Side-chain recognition between a nanobody and a DUF2267 protein

The target is a DUF2267 domain-containing protein from an unclassified Polaromonas, possibly a single domain of it: MTMPDERTRSLRWGFEFLGEMLSDETIEDSLRAAAQRLLLTYPRPDQILEWIEADAPGLPQAASEALVGASALWTRLQFSHQGTQETRHTLRFVQRHFPEPWLSQLLGSAPREGLRSWLLPEEPEDWEYGRGAS

The binder is a nanobody (VHH) that starts as: EVQLVESGGGLVQAGGSLRLSCAASGFSISKALPTWYRQAPGKEREWVAAIFRKGYTLYADSVKGRFTISRDNSKNTVYLQMNSLKPEDTAVYYCNVWRLRNFESSRSYWGQGTQVTVSS

Computed backbone of the complex, before any changes:
């Protein structure tokens, strides 16, 4: 069972991995292009924090679609057998922690309990931006 | 101890250029996700640019084509080259770096910020 702060961390790992895919030339162009398109709407860590702090009722539809699309992309990359050994290792790690069953439910219905029941900041200090000296 | 120090800010006329630096110590920038943010007075902090571990770059629409993020792993430093500056770019610029620990756990680290002021 994944806790809301752990779930947020896993989404950040997915964001980072999309960028790694774009830099791995052993992955075919179609898969890298899919990663690039997902990055357009995949939630950045700062966007997730903004939505949590606003106590949003849920994720924007485009962000939810990007998260589900990323889950599908992990599977496509897995079965393609492409990527360097480092990329393949990272894929296994990201897939293992990606909250796929929970995310599929996001697209099927509006969240009843609001975004904070699903996502919380990874650490208070990390999500407060640790603004330079005040 | 992990530290980030931004520098390179200043006062510049519209149309001018500045190059910001973010020098890191206590960890390797080559395995991190350096990100630049900015915050203008009275406004929310705004994401500006990121450079992924293996070199892919991503920019906010408002700066795309004018700003370039880069890094020099030998100097453990991240840069933001800002060209064609506009008064709307006036802000304190912050460097943030997510430390990658084999994707198991990580923390973000922030610098103190450097002021950029663009005059008409």

The site is mostly helical. It mixes the target's hydrophobic W13, F15, L22, L39, P45 and F93 with the acidic E16, E20, D46 and E86 and the basic R12 and R44. The nanobody meets it with all three CDR loops and part of its framework. Residues are numbered sequentially along each chain, without an antibody numbering scheme.

All structures and binding effects described here come from computation, and none was measured in a laboratory. Each variant is built from and compared with the reference, the best design up to that point. Substitutions are always in the nanobody.

The first variant combines L33->H in CDR1 with W98->D and L100->I in CDR3. L33 rests on target F15, W98 on target R12 and P45, and L100 on target E16. The variant ranks far lower and has no reliable pose. Losing two nonpolar surfaces to polar groups is a plausible cause, though the three effects cannot be separated.

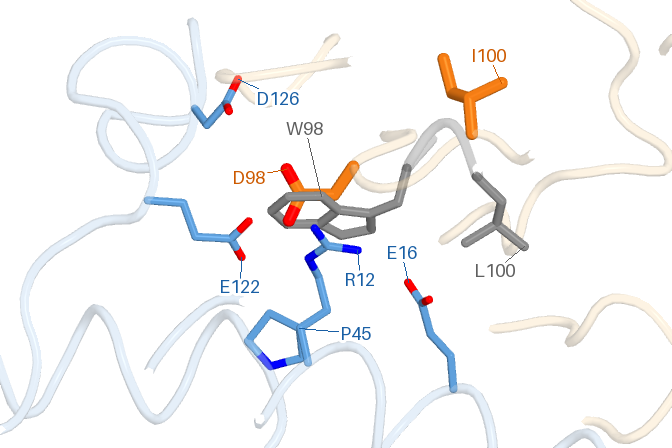
W98->D and L100->I on the reference pose near target R12, E16 and P45, with old side chains gray, new ones orange and target residues blue. Each close-up shows one of several predicted models, with close polar atoms joined by dashes; the discussion ignores those that don't recur across predictions.

F103->V changes a CDR3 ring that lies against target W13 and F93. Predicted affinity falls, and no clear binding geometry emerges. The short, β-branched valine may suit this loop or its aromatic partners poorly.

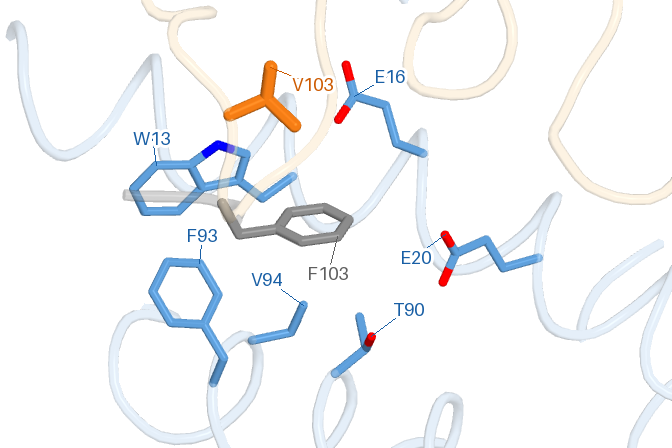
F103->V on the reference pose, near target W13 and F93.

F52->W and R53->G in CDR2 come with R107->E in CDR3. F52 sits among target F15, E16, G19 and L39, R53 forms salt bridges with target E20 and E86, and R107 grazes target D126. The set scores far below the reference, with its placement uncertain. Glycine cannot pair with acids, and tryptophan may crowd the helix at target G19.

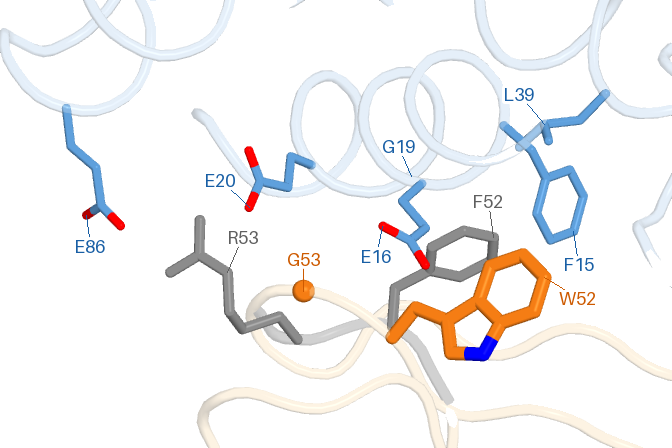
F52->W and R53->G on the reference pose, with target F15, G19, E20 and E86.

G55->I, Y56->D and F103->W are made together. G55 only brushes target S23, Y56 leans on target L22 and hydrogen-bonds to target Q36, and F103 meets target W13 and F93. The combination is predicted to be very harmful and yields no dependable structure. Aspartate lacks tyrosine's reach and nonpolar face, but added bulk at the other two positions could also be responsible.

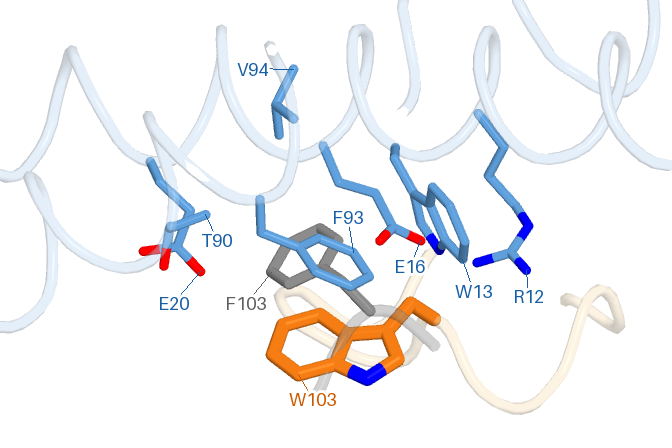
F103->W near target W13, T90 and F93.

F103->L replaces the same ring on target W13 and F93 with a flexible aliphatic side chain. This variant ranks higher and becomes the reference. The pose shifts and L103 keeps no steady contact, so local packing does not explain the gain. Leucine, unlike valine, may permit a better arrangement of the loop.

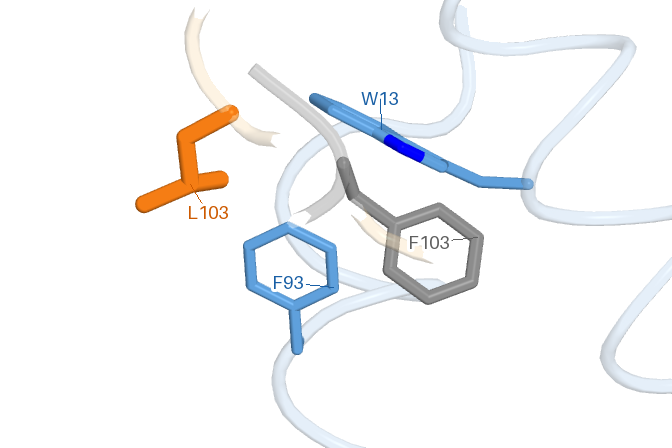
F103->L near target W13 and F93, with the earlier binder laid onto the new pose.

L100->F, S106->D and R107->Y all alter CDR3. In the current pose L100 and S106 have no steady partners, while R107 lies on target E123 and forms a salt bridge with target E125. Predicted affinity falls sharply, and the complex is poorly defined. Trading a positive charge for a negative one near these acids may contribute.

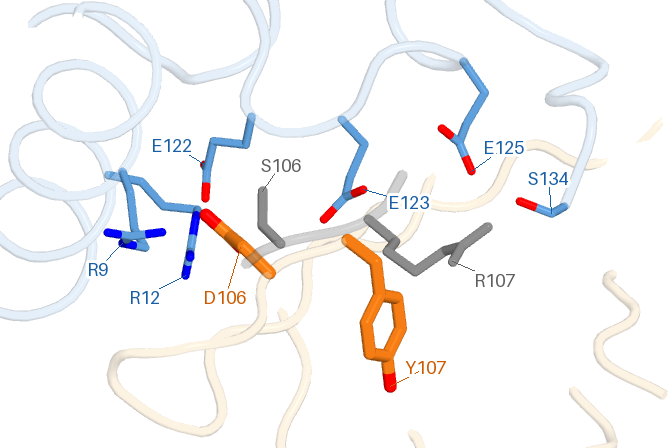
S106->D and R107->Y on the reference pose, with target R9, R12, E123 and E125.

K54->I changes the CDR2 lysine that pairs with target E86. The variant ranks far lower, without a trustworthy pose. As a lone substitution, it shows that this position matters, probably because isoleucine puts a hydrocarbon beside acids that lysine could complement.

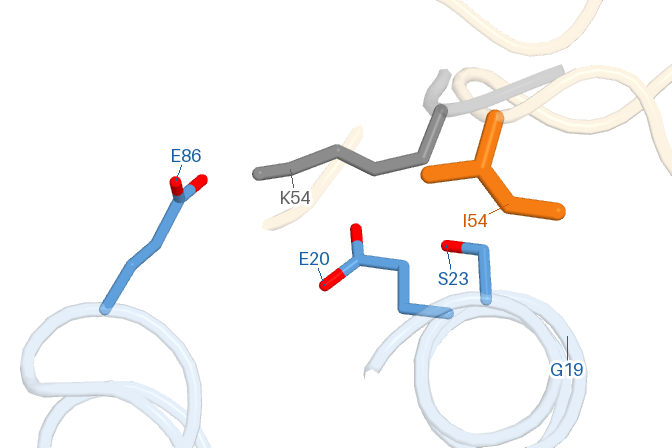
K54->I near target E20, S23 and E86.

S106->D is next made alone, at a serine with no steady target contact. It is predicted to be strongly harmful, and the nanobody finds no clear placement. No lost contact accounts for this. In this version of the loop, the charge may end up near the target's acidic C-terminal stretch.

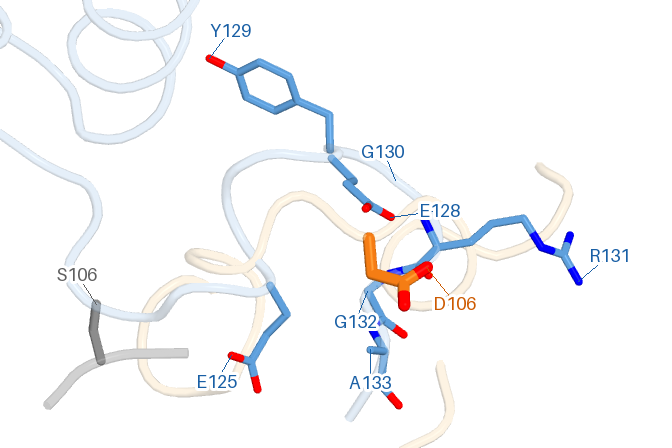
S106->D on the reference pose, near target E125, E128 and Y129.

G55->P accompanies E104->Y and S108->D. G55 barely reaches target S23, and the two CDR3 residues have no lasting partners. The variant scores below the reference. None of the new side chains engages the target, and in a shifted pose nanobody W98 gives up target L49 for F15, while nanobody Y56 packs against target Q36. The cost seems indirect, perhaps arising from loop shape.

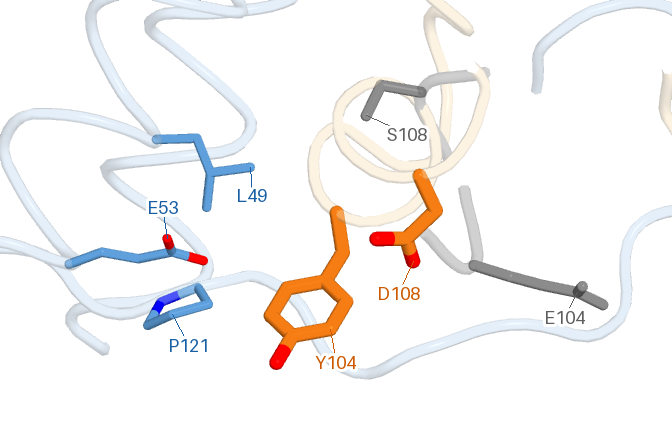
E104->Y and S108->D with target L49, E53 and P121, the earlier binder laid onto the new pose.

W98->E exchanges a tryptophan that now covers target P45, D46 and L49. Predicted affinity drops steeply, and no reliable pose remains. Glutamate offers little surface to the proline and leucine and would bring like charge toward target D46. The earlier variant containing W98->D fits this reading.

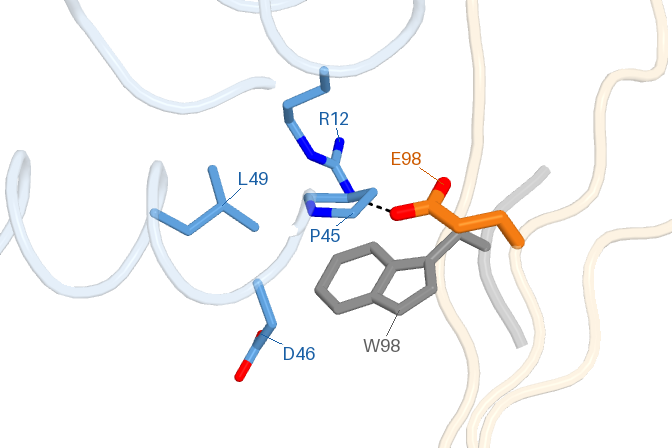
W98->E among target R12, P45, D46 and L49.

L100->F, R101->V and L103->F change three CDR3 residues, none in steady contact with the target. Together they rank far lower and leave the binding geometry unresolved. The contacts offer no explanation.

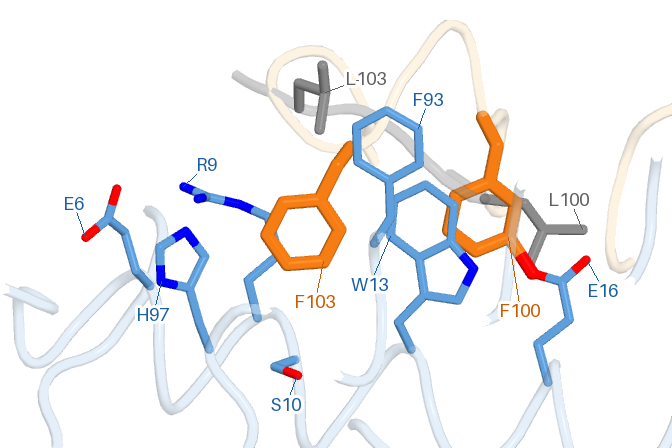
L100->F and L103->F near target W13, E16 and F93.

R101->F replaces only the arginine, which has no consistent partner. The substitution is predicted to be harmful. The pose shifts and F101 does reach target T90 and F93, but this packing apparently fails to repay the rearrangement or the lost charge. A new contact need not improve a design.

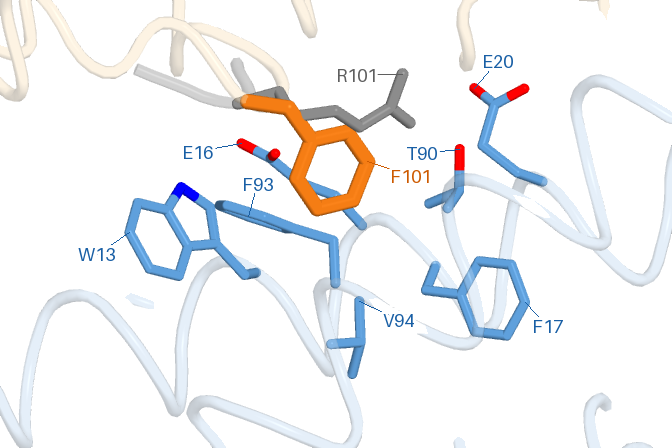
R101->F near target W13, T90 and F93.

P34->G in CDR1 joins L100->F and S106->D, all at positions lacking steady target contacts. Predicted affinity rises, and all three pass into the reference. In the shifted pose F100 lies across target R12, W13 and E16, and D106 forms salt bridges with target R9 and R12. Nanobody R53 loses target E86 but gains packing on target W13 and E16 and a backbone hydrogen bond to E16.

Both CDR3 substitutions appeared earlier in variants that ranked far lower. G34 touches no target residue, yet its backbone freedom may let the ring and the carboxylate reach suitable partners. This is an inference, since P34->G is never tested alone.

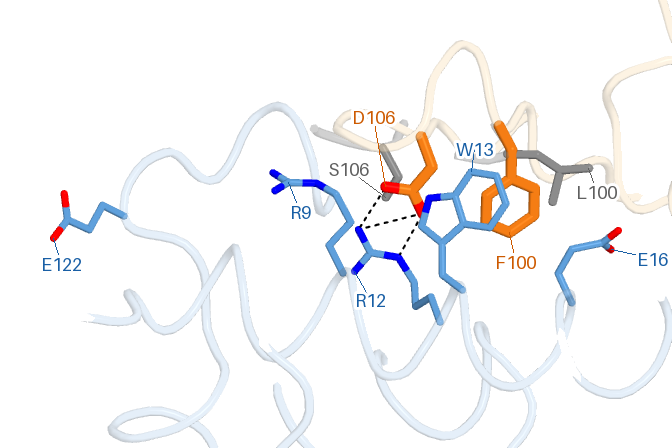
L100->F and S106->D with target R9, R12, W13 and E16.

S28->T, L103->F and R107->Y follow. L103 now nestles among target W13, H89, T90 and F93, while S28 and R107 lack steady partners. This variant ranks lower. F103 keeps the same four neighbors, Y107 picks up target W127 and T28 touches nothing, so the contacts do not reveal the cause.

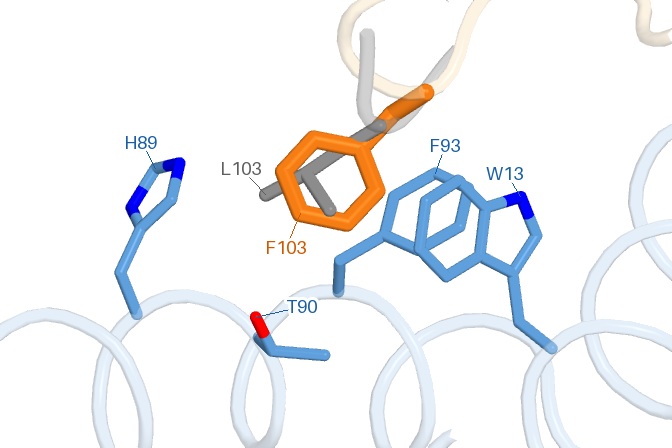
L103->F among target W13, H89, T90 and F93.

F100->W enlarges the ring lying on target R12, W13 and E16. It scores far below the reference. W100 trades target R12 for T90 as the pose shifts. Nanobody L33 leaves target P45, and nanobody R53 loses target W13 and its backbone bond to target E16, although it regains target E86. The larger indole seems to push the interface out of register.

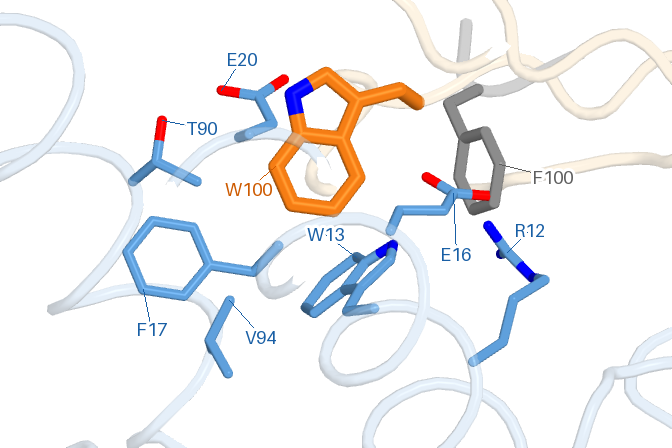
F100->W near target R12, W13, E16 and T90.

R99->D is combined with L103->F and R107->Y. Neither arginine has a steady target contact, and L103 sits among target W13, H89, T90 and F93. The variant ranks far higher and becomes the reference. F103 occupies the same patch, while D99 and Y107 have no steady partners. The set that carried S28->T in place of R99->D ranked lower, which points toward position 99 without isolating it. The contacts do not explain the gain, though less positive charge near target R9 and R12, or a better-organized CDR3, might.

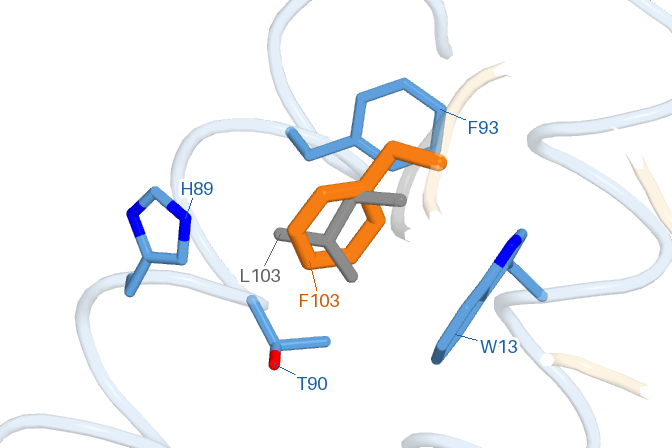
L103->F beside target W13, H89, T90 and F93.

F52->M changes the ring seated among target F15, E16, G19 and L39. It is predicted to be harmless but no real help, so the reference keeps phenylalanine. M52 holds all four contacts, while nanobody Y56 adds target L39 and nanobody L58 adds target F15. Nonpolar bulk of the right size seems to matter more here than aromaticity.

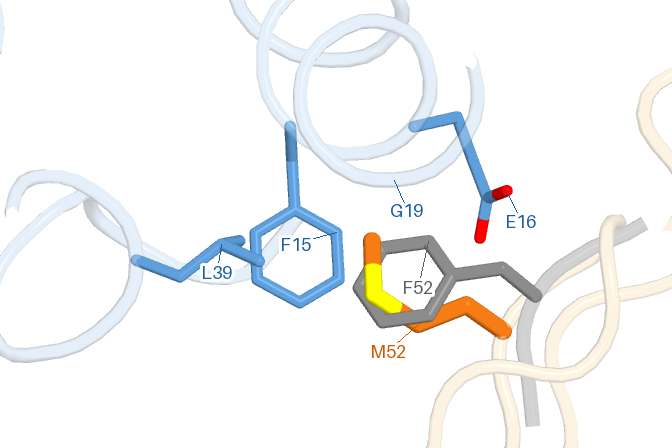
F52->M among target F15, E16, G19 and L39.

L33->K, F52->S and Y56->V alter neighboring contacts. L33 rests on target F15 and P45, F52 on the patch around target F15 and L39, and Y56 on target L22, with a hydrogen bond to target Q36. Predicted affinity falls sharply, and no convincing pose is found. A charge and two smaller side chains probably leave this hydrophobic surface poorly covered, though their shares are unknown.

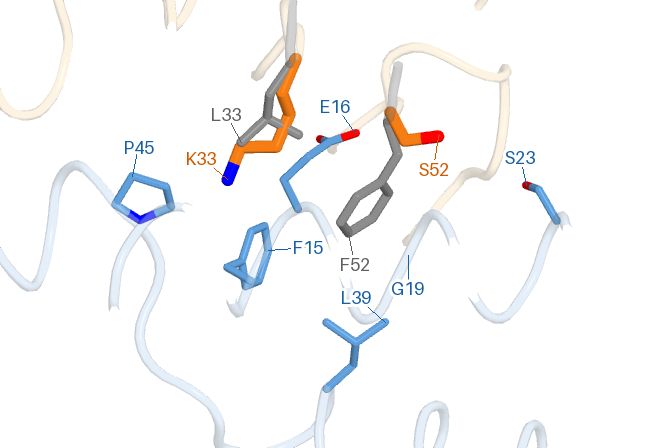
L33->K and F52->S on the reference pose, with target F15, G19, L39 and P45.

The best design overall carries P34->G, R99->D, L100->F, S106->D and R107->Y, with position 103 back at its original phenylalanine. It ranks far higher than the start, and its interface is predicted with confidence. Its sequence is: EVQLVESGGGLVQAGGSLRLSCAASGFSISKALGTWYRQAPGKEREWVAAIFRKGYTLYADSVKGRFTISRDNSKNTVYLQMNSLKPEDTAVYYCNVWDFRNFESDYSYWGQGTQVTVSS

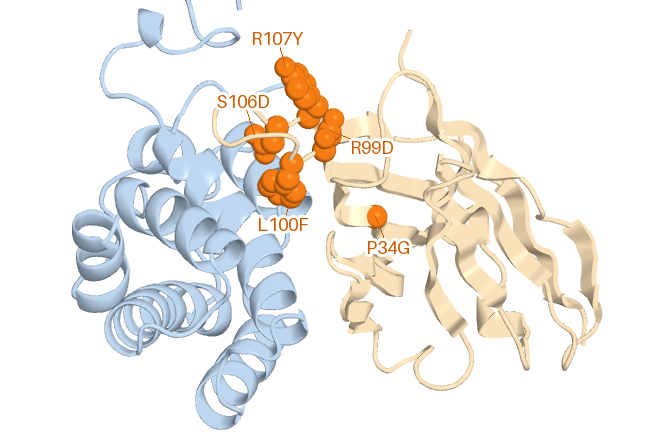
The final complex, with the target pale blue, the nanobody pale orange and side chains that differ from the start as orange spheres.

The predictions favor a binder that covers this target's nonpolar patches with well-sized side chains. Nanobody L33 and either phenylalanine or methionine at 52 cover target F15, Y56 spans target L22 and Q36, and W98 covers target P45 and L49. F100 and F103 share target W13, with leucine also workable at 103. Around this core, the predictions favor complementary charges: nanobody R53 and K54 face target E16, E20 and E86, and D106 faces target R9 and R12. In the framework, Y37, W47 and R45 engage target R44, D46 and E50, though these nanobody positions were never varied.

The predictions disfavor an acid at 98, a hydrophobic replacement for K54, tryptophan at 100, phenylalanine at 101 and valine at 103. They also make context decisive, since F100 and D106 are favored only in designs that carry G34, and the large late gain comes with D99. Neither G34 nor D99 steadily touches the target, so residues that may shape the loops deserve attention alongside those that make the contacts.